Picture a binding site that is greasy and charged at once. The target is S-adenosylmethionine decarboxylase proenzyme from Archaea, and its exposed strands set aromatic and aliphatic side chains among histidines and acids. A binder has to cover the grease without burying a charge that has no partner.

Target: MMVPRGHHIIGEVFADPEVLDDLEFIREVLLEATGIAGLNVLDVKFHKFEPVGVSGIILISESHVAIHTWPEDGYAAIDIFTCGDVEKCWEAYRHIISRMNVKHHIEMEIKRGLIEDEK

Our starting binder, a 91-residue helical minibinder: GLTAEELDKLDEEEAQELWREMQKLVRAMAKKYQKLREAKANGDFSDETMETAQEYRKDMAEFIKLRKKMLKILYEMMDRSLEEAEEAANQ

Predicted starting complex, target first:
């Protein structure tokens, strides 16, 4: 009867290029956010692009947090997906926004699992 | 077949190319978004403004698909690293 619902927070973030190219700072901020939100981290992977730019993922049980940056454009894309408590994901997102000193941000949430009930 | 190192290098090259492709969408979306902000400020409801809005939404949908593709590449590299560590520990 019960089917888990998935939530996908999609963030468009604008911040200083030097922050967006700092892989170690970005990794620190995302790990802090998962910790404050009480999310259990399983693994992490961060990758640095040439000449600038970062992509990273933090795996959480049946969830993840991802970021991709384009410092030349002052832009980052953030994805938070969960089958669990979406409010924890919003807590994590707000922490990231605050710590990265984001100038402008646009968000949307896509609810997943509602379509799977229509076989 | 390919070794783990060869697969990682191919994944890194694919990620680099995808990151550059996604950058083109970032820039296209930024231009369209600015046009839409200016149109709103000017009360512009022309067919051209509505077309730009539709194109922006299509760009965003494509960009979201590419973000998922990048995530899959990162996951594959992460998963292979775990397999390599397990194999080394079992020797």

Two binder helices do the work. Helix 1 runs along target W70, the F49 loop and the acids E72 and D73. Helix 2 crosses the strands, meeting I10, I57, L59, A77 and the acids E12 and D79. Several numbers occur in both chains, so I say whose residue I mean.

Everything here, structures and effects alike, is what a prediction model expects, not a measurement, and real binding may differ. Each mutant is compared with the baseline, the best design so far.

## Mutant 1: M29F + F63L

Binder M29, on helix 1, has no steady target contact. Binder F63, on helix 2, packs against target W70, Y75 and A77.

The modelled interface holds level, so the baseline stays. F29 now reaches Y75, while L63 keeps only Y75 of its three partners. Perhaps the new aromatic contact offsets the lost ones; both mutations keep the surface greasy.

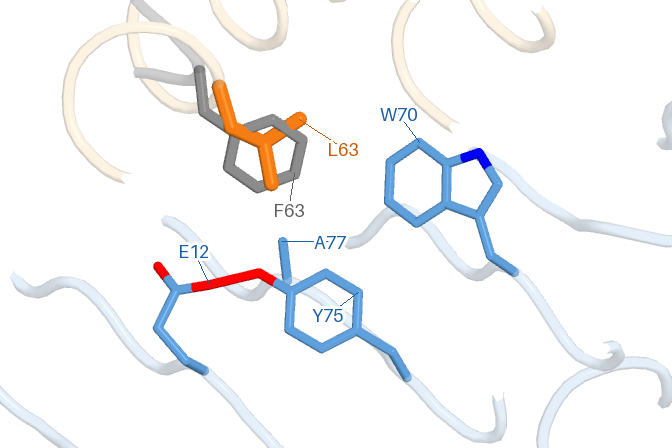
Close-up of F63L with target E12, W70, Y75 and A77; the old side chain is gray, the new one orange and the target's residues blue. Each close-up shows one of several predicted models, with close polar atoms joined by dashes; some don't hold up in repeat predictions, and the text doesn't count them.

## Mutant 2: Q16N + R67K

Binder Q16 packs on target F49, and its side chain hydrogen-bonds to the backbone of E50. Binder R67, mid-helix 2, forms salt bridges with E12 and D79, packs on A77 and hydrogen-bonds to the backbone of I78.

By the score this mutant is inferior, and the baseline stays. N16 only grazes H47 and F49. K67 keeps the D79 salt bridge and touches H68, but loses E12. Asparagine is shorter than glutamine, which may be why the E50 bond goes; the two mutations' shares can't be separated.

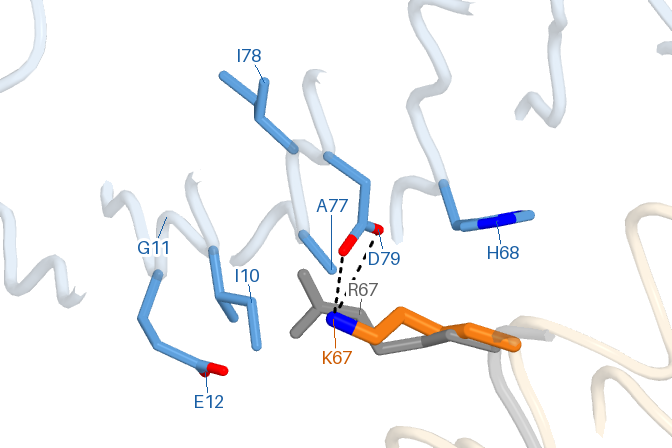
Close-up of R67K with target I10, G11, E12, H68, A77, I78 and D79.

## Mutant 3: Q23R + R37Q + L71E

Binder Q23 packs on target W70 and hydrogen-bonds to E72 and D73. Binder R37 has no steady contact. Binder L71 packs on I57 and H64.

Now the modelled interface improves, and this mutant becomes the baseline. R23 stays on W70 and forms a salt bridge with E72. E71 packs on I57, A66 and H68 and hydrogen-bonds to H68, though it sits near the like-charged D79. Q37 still touches nothing. A likely reason is better-matched polar partners, but the three mutations arrive together.

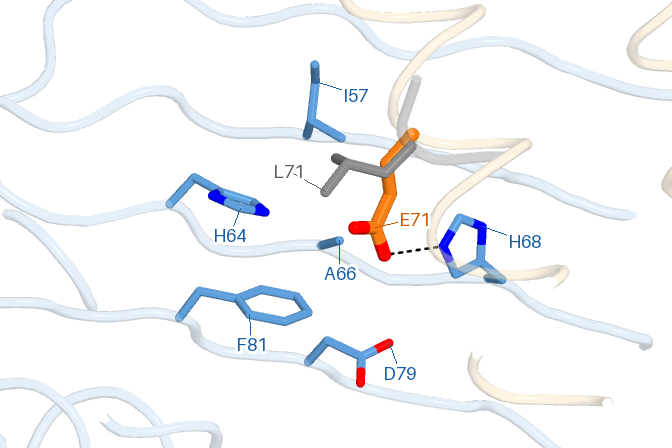
Close-up of L71E with target I57, H64, A66, H68, D79 and F81.

## Mutant 4: D47E + R67Q + D79E

Binder D47 and binder D79 have no steady target contact. Binder R67 forms salt bridges with target E12 and D79 and packs on H68 and A77.

The score barely moves, and the baseline carries on. Q67 keeps H68 but gives up both salt bridges; E47 and E79 remain idle. Glutamine is polar but uncharged, so the arginine's charge seems less essential than its contacts suggest.

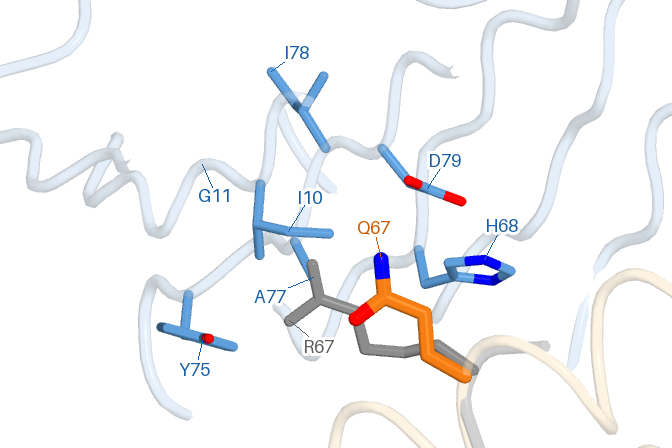
Close-up of R67Q with target I10, G11, H68, Y75, A77, I78 and D79.

## Mutant 5: E12F + M22V + R67Y

Binder E12 packs on target H47, and binder M22 on W70. Binder R67 holds its salt bridges to target E12 and D79.

This time the modelled interface deteriorates badly, so we keep the baseline. The binder also takes a different pose. F12 gathers contacts from K45, F46, H47, S55, G56 and I57; Y67 packs on H8 and D79 and hydrogen-bonds to H64 and D79; V22 touches nothing steadily. The contact list looks rich, and it doesn't explain the drop.

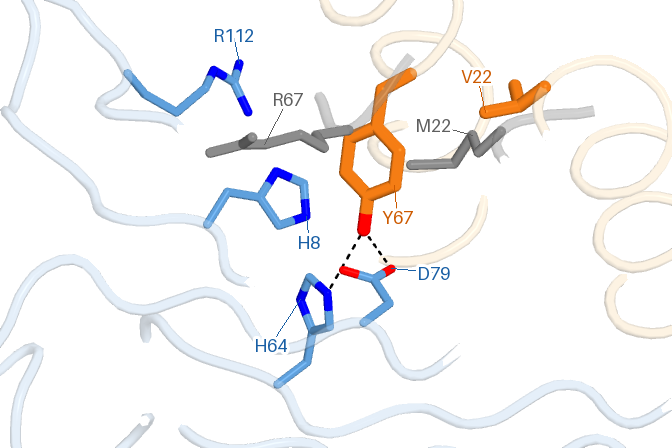
Close-up of R67Y and M22V, with the old binder laid onto the new pose, beside target H8, H64, D79 and R112.

## Mutant 6: W19H + R67A

Binder W19 packs on target F49, V52, G53 and W70, with hydrogen bonds to the backbone of T69 and from its own backbone to W70. Binder R67 is the same double salt bridge as before.

The two designs come out about even, and the baseline stands. H19 keeps F49, W70 and the hydrogen bonds, but not V52 or G53. A67 just brushes H68. Histidine is still aromatic and polar, which may be enough here. Elsewhere, binder R23 shifts its salt bridge to D73, and binder Y56 hydrogen-bonds to target E12.

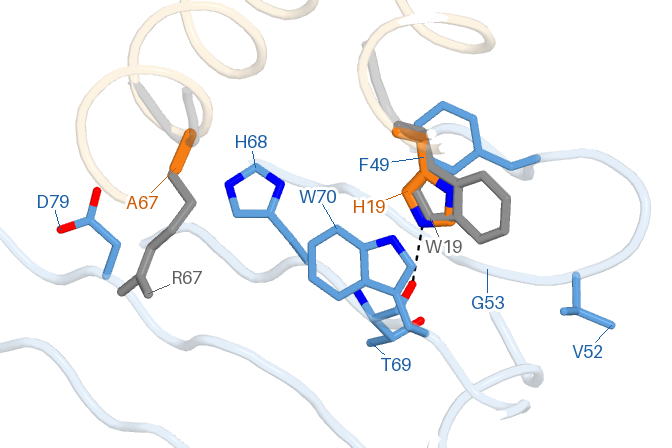
Close-up of W19H and R67A with target F49, V52, G53, H68, T69, W70 and D79.

## Mutant 7: R23L + R27Q + K68E

Binder R23 packs on W70 and pairs with E72. Binder R27 forms salt bridges with E72 and D73. Binder K68 packs on F81, close to the like-charged R112.

The mutant is inferior by the score, and the baseline survives. L23 still covers W70, Q27 hardly meets D73, and E68 remains on F81. The probable cost is positive charge lost opposite two acids, though K68E may contribute.

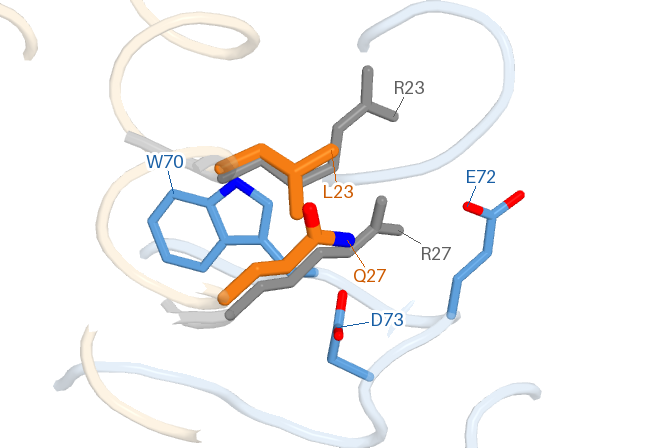
Close-up of R23L and R27Q with target W70, E72 and D73.

## Mutant 8: R67H + L74Q

Binder R67 has its salt bridges to target E12 and D79. Binder L74 packs on K45, S55, G56 and I57.

The modelled interface falls apart: the score is far lower, and the model settles on no pose it trusts. The baseline stays. With no reliable contacts to read, one guess is that glutamine, being polar, suits the I57 patch poorly.

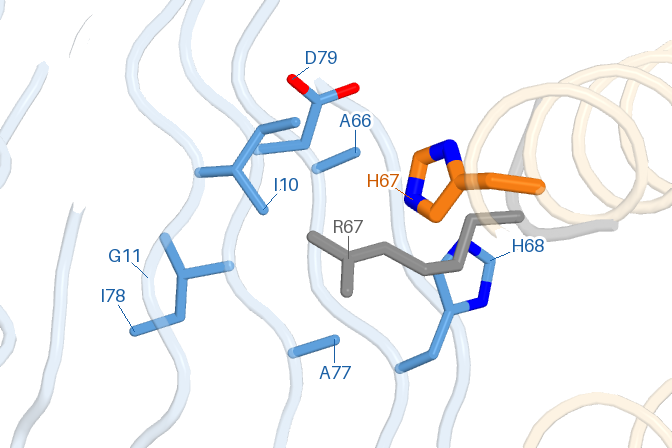
Close-up of R67H with target I10, G11, A66, H68, A77, I78 and D79.

## Mutant 9: Y33E + E38A + M78I

Binder Y33 packs on target I106. Binder E38 has no steady contact. Binder M78 packs on D43, V44, K45, I57 and L59.

Little changes by the score, and the baseline is kept. I78 retains all five partners, as one greasy side chain replacing another might. E33 loses I106, apparently at little cost, and A38 stays idle.

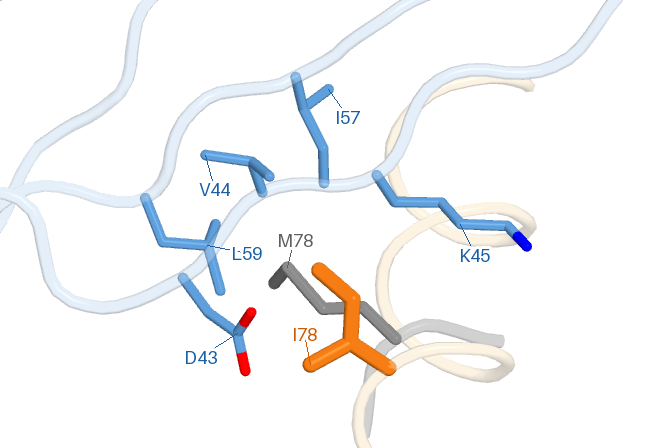
Close-up of M78I with target D43, V44, K45, I57 and L59.

## Mutant 10: E12D + V26D

Binder E12 packs on target H47. Binder V26 sits on helix 1 against W70, D73 and Y75.

The result is far inferior, again without a dependable pose, so the baseline holds. V26D would put a negative charge beside target D73 and between two aromatics, a plausible source of trouble. E12D keeps the charge but shortens the side chain, and its share is unknown.

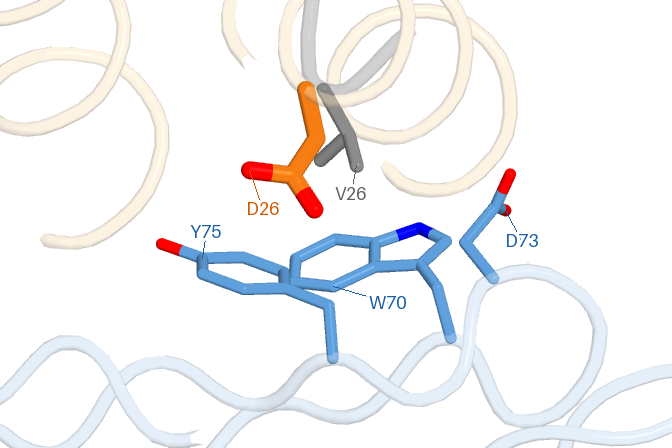
Close-up of V26D, laid onto the earlier design's pose, with target W70, D73 and Y75.

## Mutant 11: W19M + M60R + M78H

Binder W19 covers F49, V52, G53 and W70 and hydrogen-bonds at T69 and W70. Binder M60 packs on target E12. Binder M78 covers D43, V44, K45, I57 and L59.

The interface deteriorates sharply in the model, and the baseline remains. M19 keeps only F49 and W70, H78 only D43 and K45, and R60 merely grazes M108. Methionine's side chain can't replace tryptophan's hydrogen bond, one likely loss among three mutations.

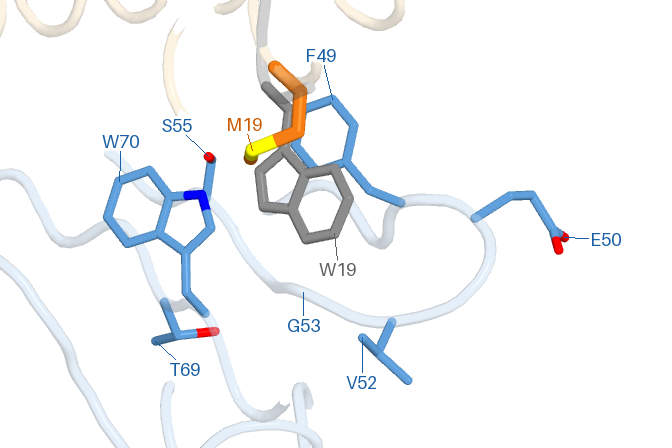
Close-up of W19M with target F49, E50, V52, G53, S55, T69 and W70.

## Mutant 12: A15P + L74N + Y75E

Binder A15 lightly touches F49. Binder L74 packs on K45, S55, G56 and I57, and its neighbor Y75 on I57.

By the score this is a heavy loss, with no pose to rely on, and the baseline stays. Proline disrupts helices, so A15P alone could hurt; the two polar replacements near I57 may add to it.

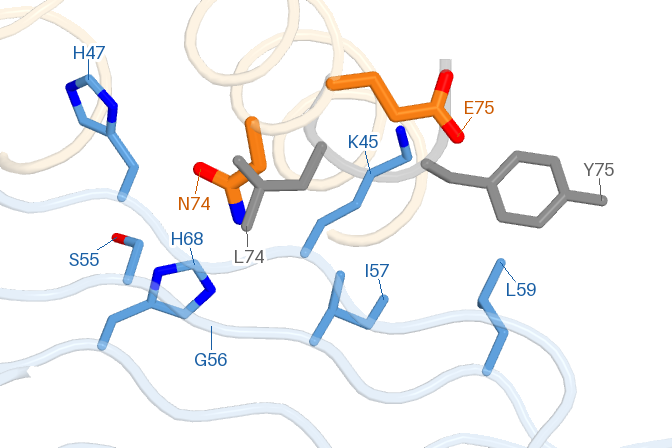
Close-up of L74N and Y75E with target K45, H47, S55, G56, I57, L59 and H68.

## Mutant 13: R23N + M60R

Binder R23 packs on W70 and pairs with E72. Binder M60 packs on target E12.

The mutant scores far below the baseline, which we keep. N23 still touches W70 but, being uncharged, loses the salt bridge. R60 gains one with target E12, and that evidently doesn't compensate. Binder W19 also loses its bond to the T69 backbone.

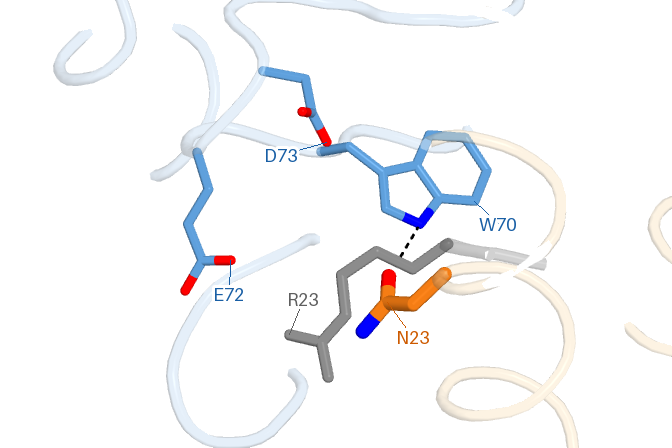
Close-up of R23N with target W70, E72 and D73.

## Mutant 14: E12D + A15V + E71Q

Binder E12 packs on H47, and A15 lightly touches F49. Binder E71 packs on I57, A66 and H68, hydrogen-bonds to H68 and sits near target D79.

The modelled interface is much worse, and the baseline continues. Yet D12 keeps H47, V15 gains H47 and F49, and Q71 hydrogen-bonds to both H68 and D79 while losing I57. These contacts don't account for so large a drop.

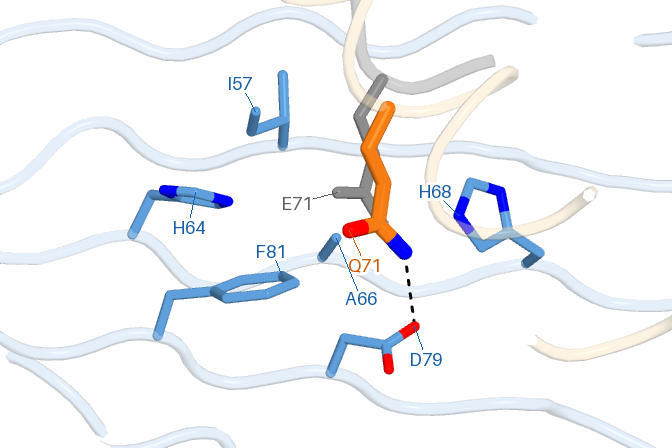
Close-up of E71Q with target I57, H64, A66, H68, D79 and F81.

## Mutant 15: M60R + L74Y

Binder M60 packs on target E12; binder L74 packs on K45, S55, G56 and I57.

The score drops, and the baseline stays. R60 forms a salt bridge with target E12, but binder R67 loses its own. Y74 trades G56 for H47. Tyrosine is bulkier than leucine and may fit less easily, though the contacts don't settle it.

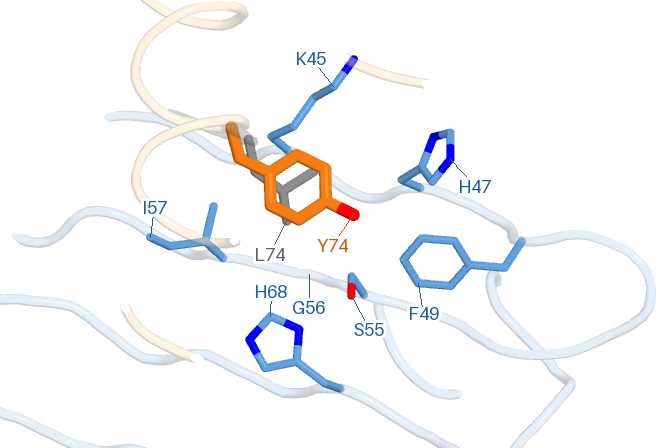
Close-up of L74Y with target K45, H47, F49, S55, G56, I57 and H68.

## Mutant 16: R23W + F63N + R67H

Binder R23 pairs with E72, F63 packs on W70, Y75 and A77, and R67 bridges target E12 and D79.

The modelled interface collapses, no pose is trustworthy, and the baseline is unchanged. F63N puts a polar side chain among greasy neighbors, a reasonable suspect, but not one this mutant isolates.

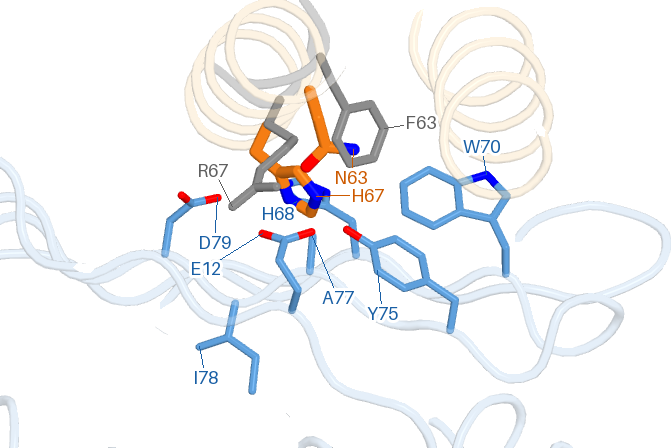
Close-up of R67H and F63N, laid onto the earlier design's pose, with target E12, H68, W70, Y75, A77, I78 and D79.

## Mutant 17: M22G + Y56R

Binder M22 packs on W70. Binder Y56, on helix 2, has no steady target contact.

This mutant is superior by the score and becomes the new baseline. G22 hardly meets W70, but R56 forms a salt bridge with target E12, while binder R67 gives up its own. A new opposite-charge pair from a formerly idle position is the likeliest benefit; what M22G contributes remains open.

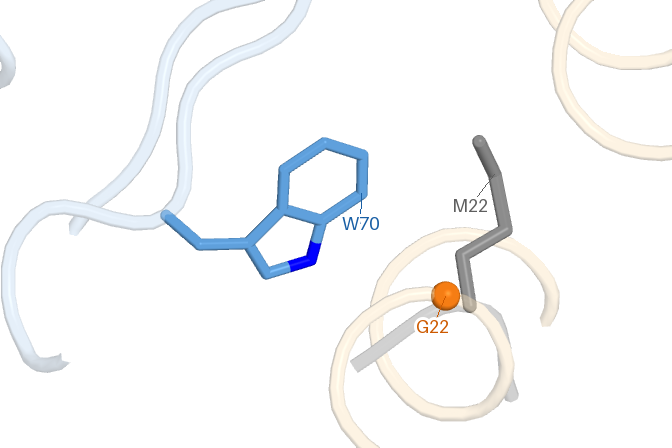
Close-up of M22G with target W70.

That last mutant is the overall best, carrying Q23R, R37Q, L71E, M22G and Y56R, and its predicted interface beats the start: GLTAEELDKLDEEEAQELWREGRKLVRAMAKKYQKLQEAKANGDFSDETMETAQERRKDMAEFIKLRKKMEKILYEMMDRSLEEAEEAANQ

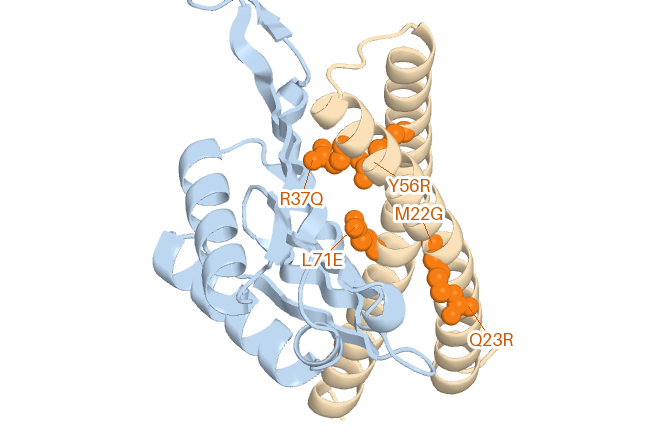
The whole final complex, with the target pale blue, the binder pale orange and the side chains that differ from the start as orange spheres.

## What this target wants

The predictions favor positive charge facing the target's acids. Arginine at binder 23, covering W70 and pairing with E72, belongs to the best design, and every mutant replacing it scores lower, always in company. Arginine at 56 looks useful against target E12. Arginine at 60 doesn't: it appears only in losing mutants, even when it forms that salt bridge.

Grease belongs over the strands. Position 63 tolerates leucine, but asparagine appears in a collapse; 78 accepts isoleucine, while histidine comes with a heavy loss. Leucine at 74 is the safest choice seen, and valine at 26 is worth keeping over aspartate. Position 19 seems to want an aromatic that can hydrogen-bond.

Keep glutamate at binder 12, since every mutant changing it does far worse, for reasons the contacts leave unclear. Glutamate at 71, near H68, comes with an improvement. Position 67 is more forgiving: glutamine and alanine hold level, whereas tyrosine and histidine appear only in severe losses.

Avoid proline within helix 1, and be wary of polar side chains on the I57 patch. Above all, don't count contacts and call it binding: some of these mutants gain them and still score worse.